Side-chain changes in a minibinder against the bacterial ribonuclease P protein component

This site on the protein component of bacterial ribonuclease P asks a binder to deal with two kinds of surface at once. One is a patch of aromatic and very small residues, where burial depends on shape. The other is a run of arginines and lysines, whose flexible, charged side chains are costly to take out of water. The binder is a 70-residue helical miniprotein. All structures and binding changes described here are a computational model's assessment of predicted interfaces, and none has been measured.

Target sequence: MDFGLVSEPEEAAPSSSAAGVRAGSASPRSGRQYLPLRGRESFADVFGTGVWRRQGGVTVVCGPGRDEVPAVGIVASRKKVGGAVQRNRARRRIRAALDCLRLQKGSYIVIASRQVLDAPFEVLVRWLEVTVKEESTRE

Starting binder sequence: SDEEEFRKLFKILTFKFLEYLDVELEVDGEEKVTKKEIKKLASEVRRILRKLGYNPSMQNFLEFIEEILQ

Structure prediction before any mutation:
């Protein structure tokens, strides 16, 4: 249940894992790599206009970014992943794997399946790398 | 026009589906949106989408909704 983190100190007072963890603000690279995708309008825009890619146990919907910093939403449903413990674990694993990648600007929705729980971490990273890669990227 | 109707229905469908997903994440919250209602909206959106032509993003989204609701 520890996150990740990473060398950069989460000295920004990372939230402790008090059962219902809130890793978002404590993610040391969140502000550097990506922000959470917020709001149902943003989700609707991505679902309706984004490019859908599937690899292994993940599906990623890639849409245009609103900011220079990419934004990511993670969907882990009971139907595809399981109970609350499994869904939280899937989200944590996906966030950790995304920290190994350099996302281009864009808005992304990552849809998890149960396979995310058990895949070796390097495989999960590869599934995400394949599905989020895209072109219009520039820095 | 069909395009305006599509946009309105797609937005309603998406917001209700997102609301359903939030409820699905809780063990037993009060359900404000039912599978039946979402299925009806999805069917209507699909019918209009066929008239307007192929749209892969919308088709993938509708398939995802079907998968979740099965």

In the starting model, the binder's first helix lays F10, K11, T14, F15 and L18 against the target helical segment from R40 to G48. Its third helix sets F61 and F64 on target F47 and W52, and ends near target K79 and K80. Binder E24 and L25, in the loop after the first helix, reach target R78, K79 and R87. Each round alters the parent, meaning the best design so far, and is judged against it.

In round 1, F10->I gives a predicted loss. Binder F10 lies against target G48, whereas the isoleucine finds no steady partner and the pose shifts. Glycine leaves the helix backbone exposed, and a broad ring probably covers it better than a short, branched side chain can.

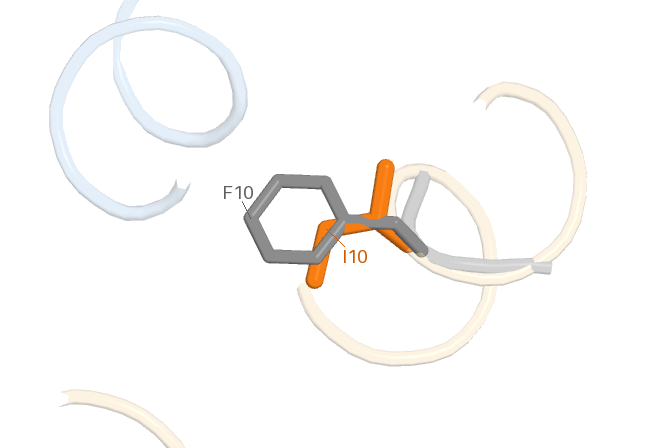
F10->I, with the old binder laid onto the new pose and no target residue near enough to draw; close-ups show the old side chain in gray, the new one in orange and target residues in blue. The close-ups each come from a single predicted structure, whose polar contacts are dashed; the text counts only contacts that most of the models share.

Round 2 makes T14->F, which is predicted to be strongly deleterious. The threonine rests on target A44. The phenylalanine touches target F43 and F47 as well, but binder L18 loses its hold on F43. The ring may be crowding a space that the helix already fills, so reaching more residues need not mean a better fit.

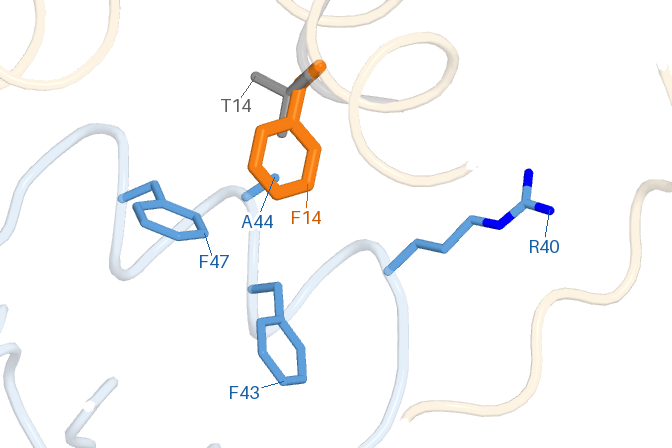
T14->F beside target R40, F43, A44 and F47.

E24->K, in round 3, comes out far behind in the prediction. The glutamate packs against target R78 and hydrogen bonds to the backbone of target K79. With lysine, the complex cannot be modelled with confidence. Repulsion from this basic stretch is a plausible cause, though there are no reliable new contacts to confirm it.

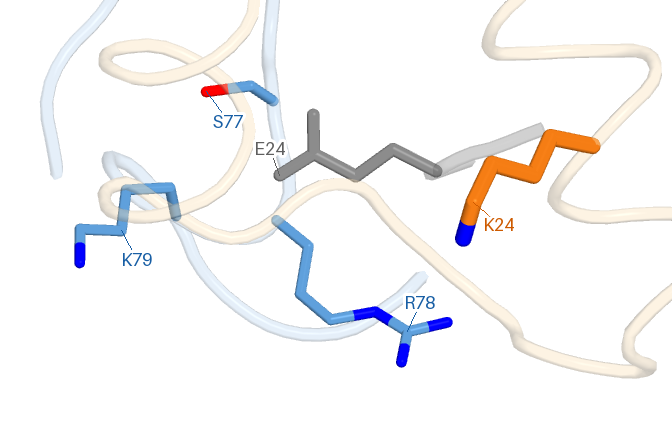
E24->K, with the variant laid onto the parent's pose near target S77, R78 and K79.

Round 4 tries E24->Q, and the change is predicted to be neutral. The glutamine keeps neither of the glutamate's contacts, with target R78 or K79, and forms no lasting replacement. Those contacts therefore seem dispensable, and the lysine result more likely reflects the arrival of a positive charge than the removal of a negative one.

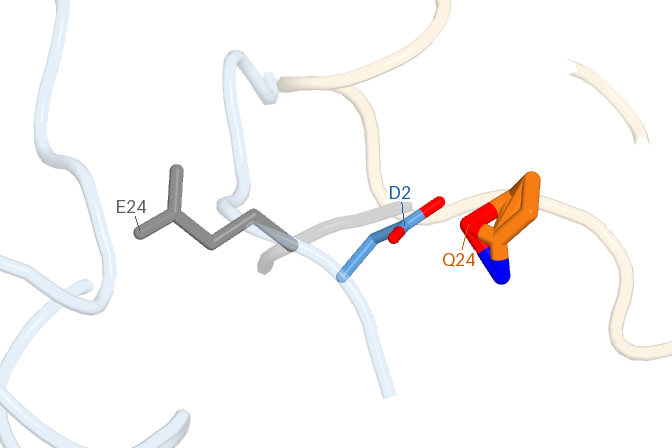
E24->Q, with the old binder laid onto the new pose and target D2 drawn.

Round 5 combines F15->E/F64->I, for a large predicted loss. Binder F15 spans target R40 and E41, while the glutamate retains only R40. The isoleucine at 64 still meets target W52 and I111 but no longer reaches F47. New hydrogen bonds from binder S57 to target W52 and the F47 backbone, and packing of binder I68 on target S77, do not compensate. Both changes remove an aromatic surface, and their shares of the loss cannot be separated.

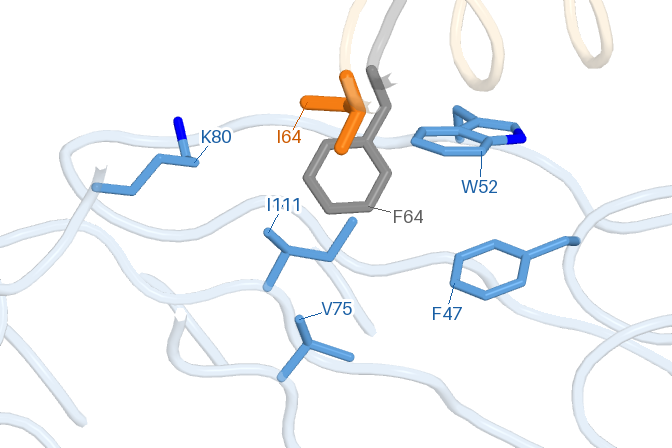
F64->I, one of the paired changes, with target F47, W52, V75, K80 and I111.

With F10->M, round 6 comes out behind in the prediction. Methionine only grazes target G48, where the ring sat firmly, and the backbone of binder Q70 loses its hydrogen bond to target K79. Since both a branched and a flexible aliphatic residue fall short, this position appears to need the flat shape of the ring as well as its hydrophobicity.

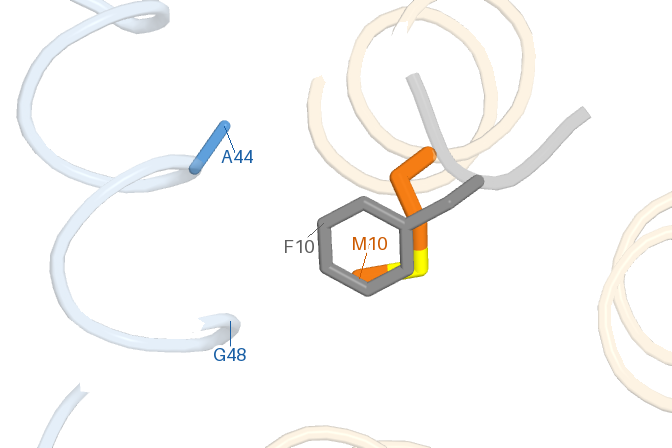
F10->M next to target A44 and G48.

S57->W is predicted to be deleterious in round 7. The serine tucks against target T49 and hydrogen bonds to the backbone of target G50. Tryptophan trades these for packing on target V51 and W52, while binder L25 picks up target S77. A small hydroxyl side chain seems better suited than a bulky ring to this turn between the target's helix and strand.

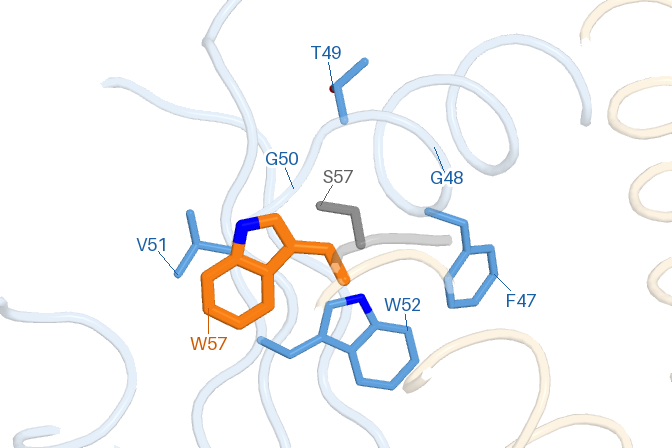
S57->W alongside the target segment from F47 to W52.

Round 8 introduces L21->R and incurs a large predicted loss. The leucine only brushes target V75 and S77, yet the arginine variant has no dependable modelled pose. As at binder position 24, a positive charge close to the target's basic stretch may be responsible, although the bulk of arginine could also matter.

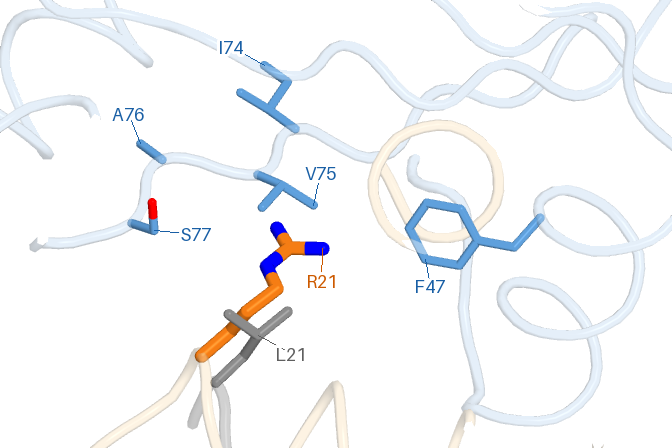
L21->R, with the variant laid onto the parent's pose near target F47 and I74 to S77.

In round 9, M58->I yields a predicted gain, and the variant becomes the parent. Both side chains pack against target G48, so the contacts do not explain the difference. One possibility is that the less flexible isoleucine gives up less freedom when it settles against the target.

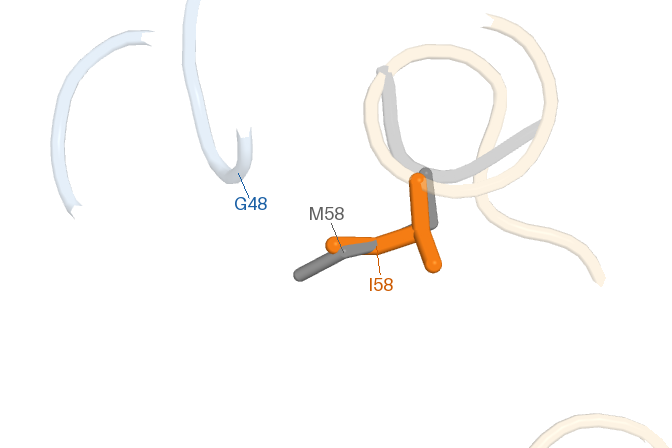
M58->I beside target G48.

Round 10 applies E24->Q to the new parent, with no appreciable predicted change. The glutamate's packing on target R78 and its hydrogen bond to the target K79 backbone give way to glancing contact with target R78 and R87. This agrees with round 4, and the parent keeps E24.

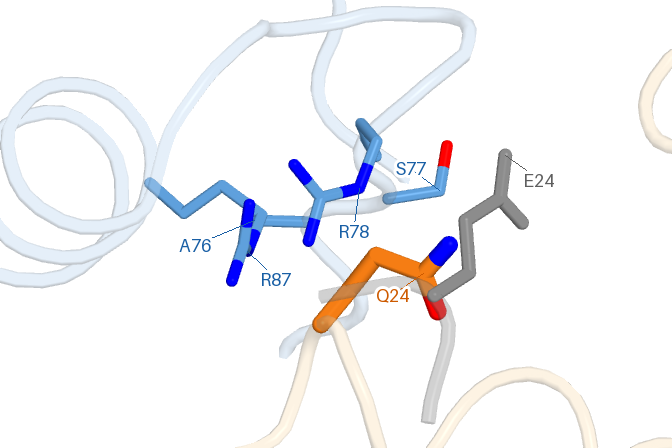
E24->Q, with the old binder laid onto the new pose near target A76, S77, R78 and R87.

Round 11 pairs L25->D/T34->L, which is predicted to be beneficial, and both changes are carried forward. Binder L25 packs on target S77 and R87, and its backbone hydrogen bonds to R87. The aspartate instead forms salt bridges with target R78 and R87, and binder E24 gains a hydrogen bond to the R78 backbone. Position 34, in the binder's second helix, stays clear of the target with either residue. The carboxylate between arginines is the likelier source of the gain, but this pair alone cannot establish that.

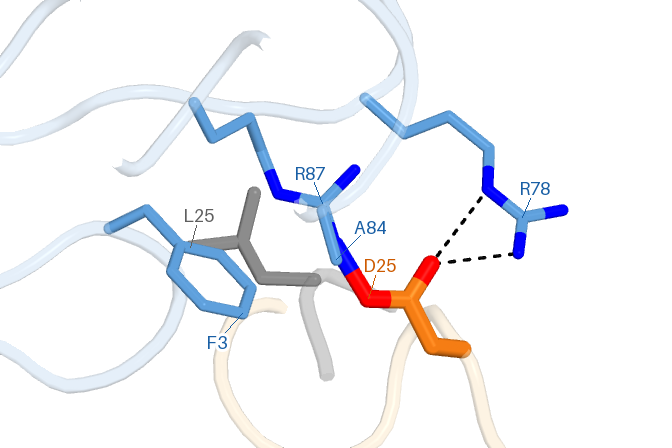
L25->D, with the old binder laid onto the new pose near target F3, R78, A84 and R87.

In round 12, D25->L produces a predicted loss. The salt bridges to target R78 and R87 vanish, the leucine makes no persistent contact, and binder E24 loses its bond to the R78 backbone. Because L34 stays in place, this comparison isolates position 25 and supports a real contribution from the aspartate in the model. The parent retains D25.

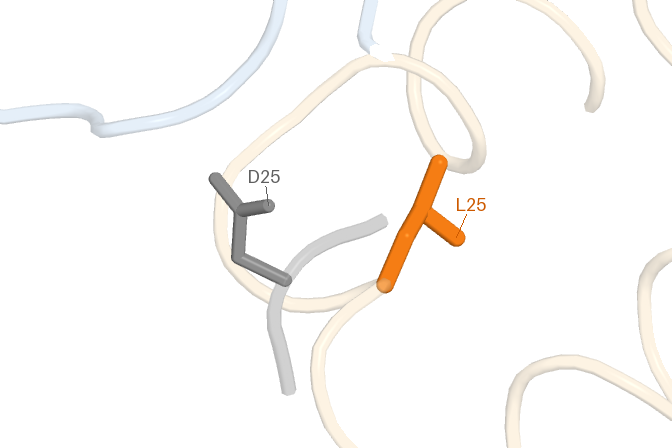
D25->L, with the old binder laid onto the new pose and no target residue close enough to show.

E24->P/F61->A, in round 13, comes out level with the parent in the prediction. Proline gives up the hydrogen bond to the target R78 backbone and hardly touches that residue. Alanine at 61 keeps target F47 but loses W52. Elsewhere, binder T14 gains target F43 and F47, and binder F17 also reaches F47, while the binder loses contacts from F10 to target A44, S57 to target W52 and E67 to target K80. Repacking by the first helix may make up for the missing ring, though the two changes could also be offsetting each other.

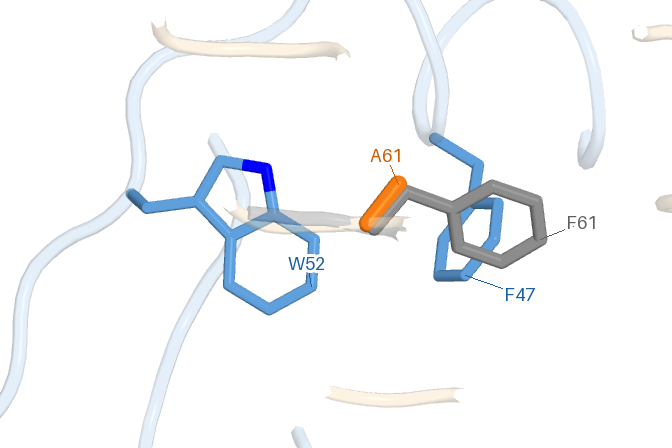
F61->A, one of the paired changes, with target F47 and W52.

Round 14 makes E19->D, a neutral change in the prediction. The glutamate has no stable target partner, whereas the aspartate forms a salt bridge with target R40, and the backbone of binder E24 gains a hydrogen bond to target R78. The new ion pair may repay little more than the cost of shedding water. It is not carried forward.

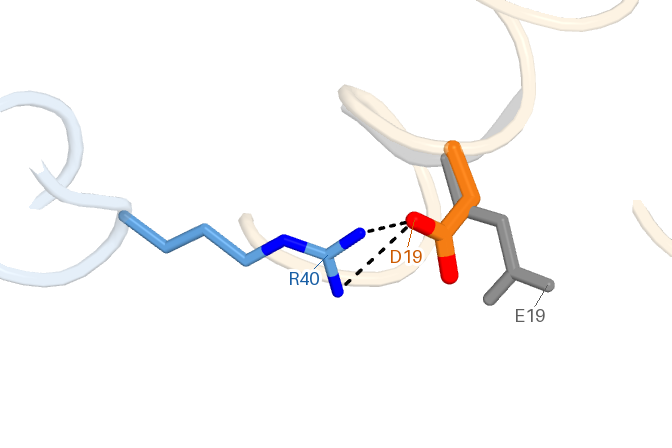
E19->D beside target R40.

V23->L in round 15 brings neither a predicted gain nor a loss. The valine makes no steady contact, and the leucine just reaches target R78 as the pose shifts. Binder E24 and D25 lose their contacts with R78, while E24 forms a salt bridge with target R87. The acidic loop seems able to exchange arginine partners at little cost.

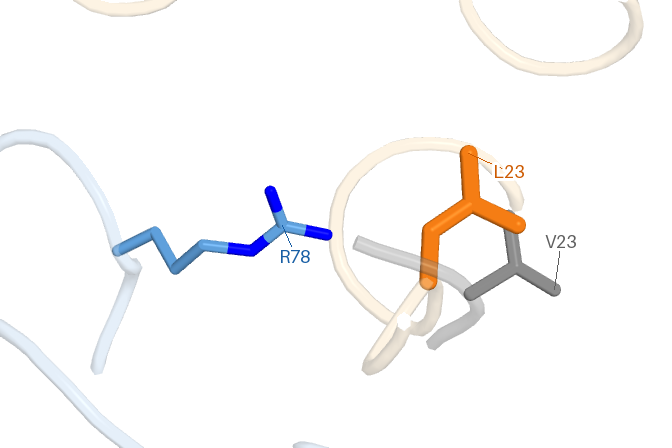
V23->L near target R78.

Round 16 joins E19->D/F64->L and is predicted to be neutral. The aspartate again pairs with target R40. The leucine keeps target W52 and I111 but loses F47, and binder L21 and I68 now pack on target S77. Since E19->D is neutral alone, leucine appears to be an adequate substitute at 64. Isoleucine loses the same contact in round 5, so that large loss may owe more to F15->E or to isoleucine's branching near the helix backbone.

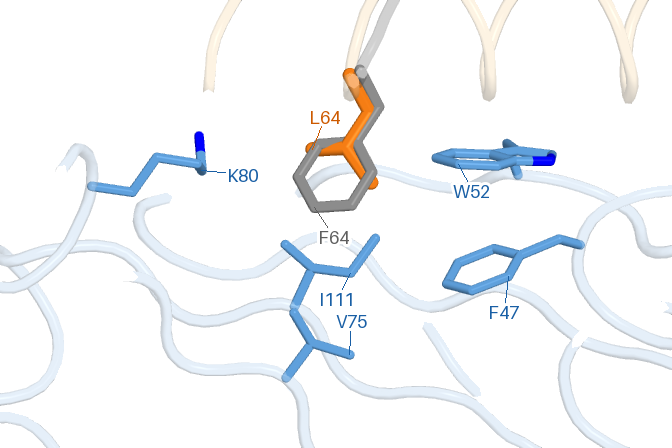
F64->L, one of the paired changes, with target F47, W52, V75, K80 and I111.

For E19->D/K36->R, round 17 predicts essentially no difference. The salt bridge to target R40 and the hydrogen bond from the binder E24 backbone to target R78 recur as in round 14. Neither lysine nor arginine at binder position 36 engages the target, consistent with a conservative exchange away from the interface.

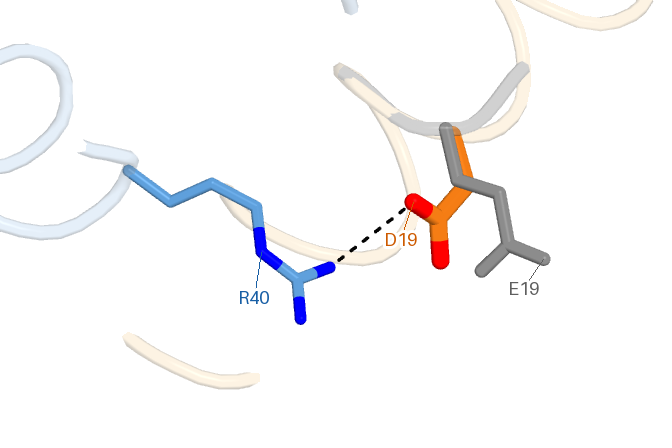
E19->D, one of the paired changes, next to target R40.

Round 18 makes L21->E/N55->P, which draws even with the parent in the prediction. Where the leucine skims target V75 and S77, the glutamate packs on and hydrogen bonds to S77. The binder backbone at 20, 21 and 23 now bonds to target R78, while binder E24 loses R78 and binder F10 loses target A44. Proline drops the asparagine's faint contact with target G48, whose backbone gains a hydrogen bond from binder S57. Contacts seem to be redistributed without net benefit. In this pairing position 21 accepts an acid, which fits a charge-based explanation of round 8.

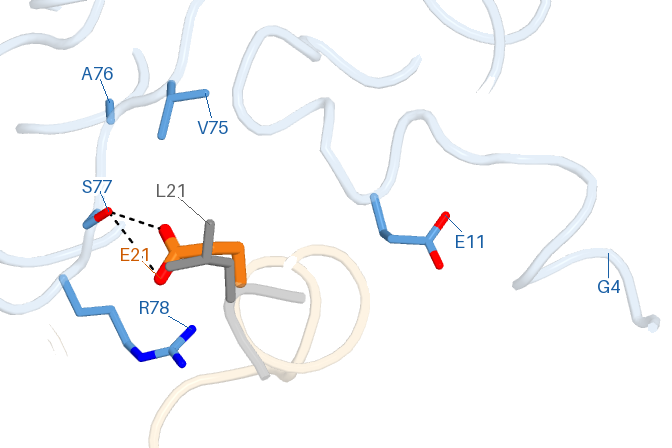
L21->E, one of the paired changes, with target G4, E11 and V75 to R78.

The best design overall is the parent established in round 11, carrying L25->D/T34->L/M58->I. It comes out far ahead of the starting binder in the prediction, and its interface is modelled with confidence.

Final binder sequence: SDEEEFRKLFKILTFKFLEYLDVEDEVDGEEKVLKKEIKKLASEVRRILRKLGYNPSIQNFLEFIEEILQ

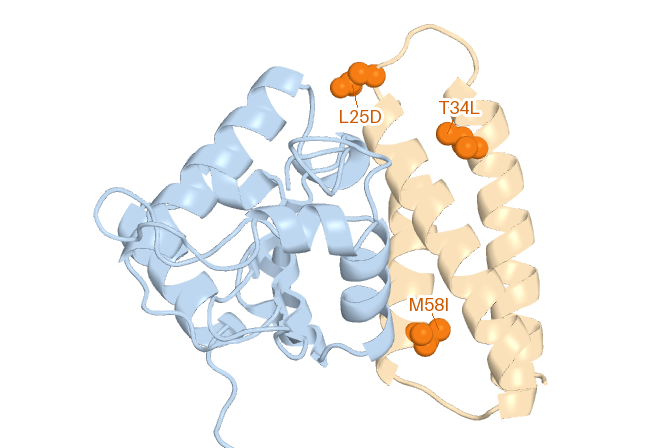
The whole final complex, with the target in pale blue, the binder in pale orange and the side chains that differ from the start as orange spheres.

The predictions favor close shape matching over the target's A44 to G50 surface. On the binder, this means phenylalanine at 10 and isoleucine at 58 against target G48, a compact threonine at 14 against target A44, and a small hydrogen-bonding serine at 57 beside the target G50 backbone. Binder F15 and L18 cover target R40, E41 and F43, and F15 is prudent to keep, although it is never changed alone. Binder F61 and F64 cover target F47 and W52, but paired changes suggest some room for smaller nonpolar residues there. At the basic stretch, the predictions favor aspartate at binder position 25, facing target R78 and R87, while position 24 need not be acidic. They disfavor positive charge at binder positions 21 and 24, bulky rings at 14 and 57, and aliphatic replacements at 10. An added salt bridge to target R40 brings no predicted benefit.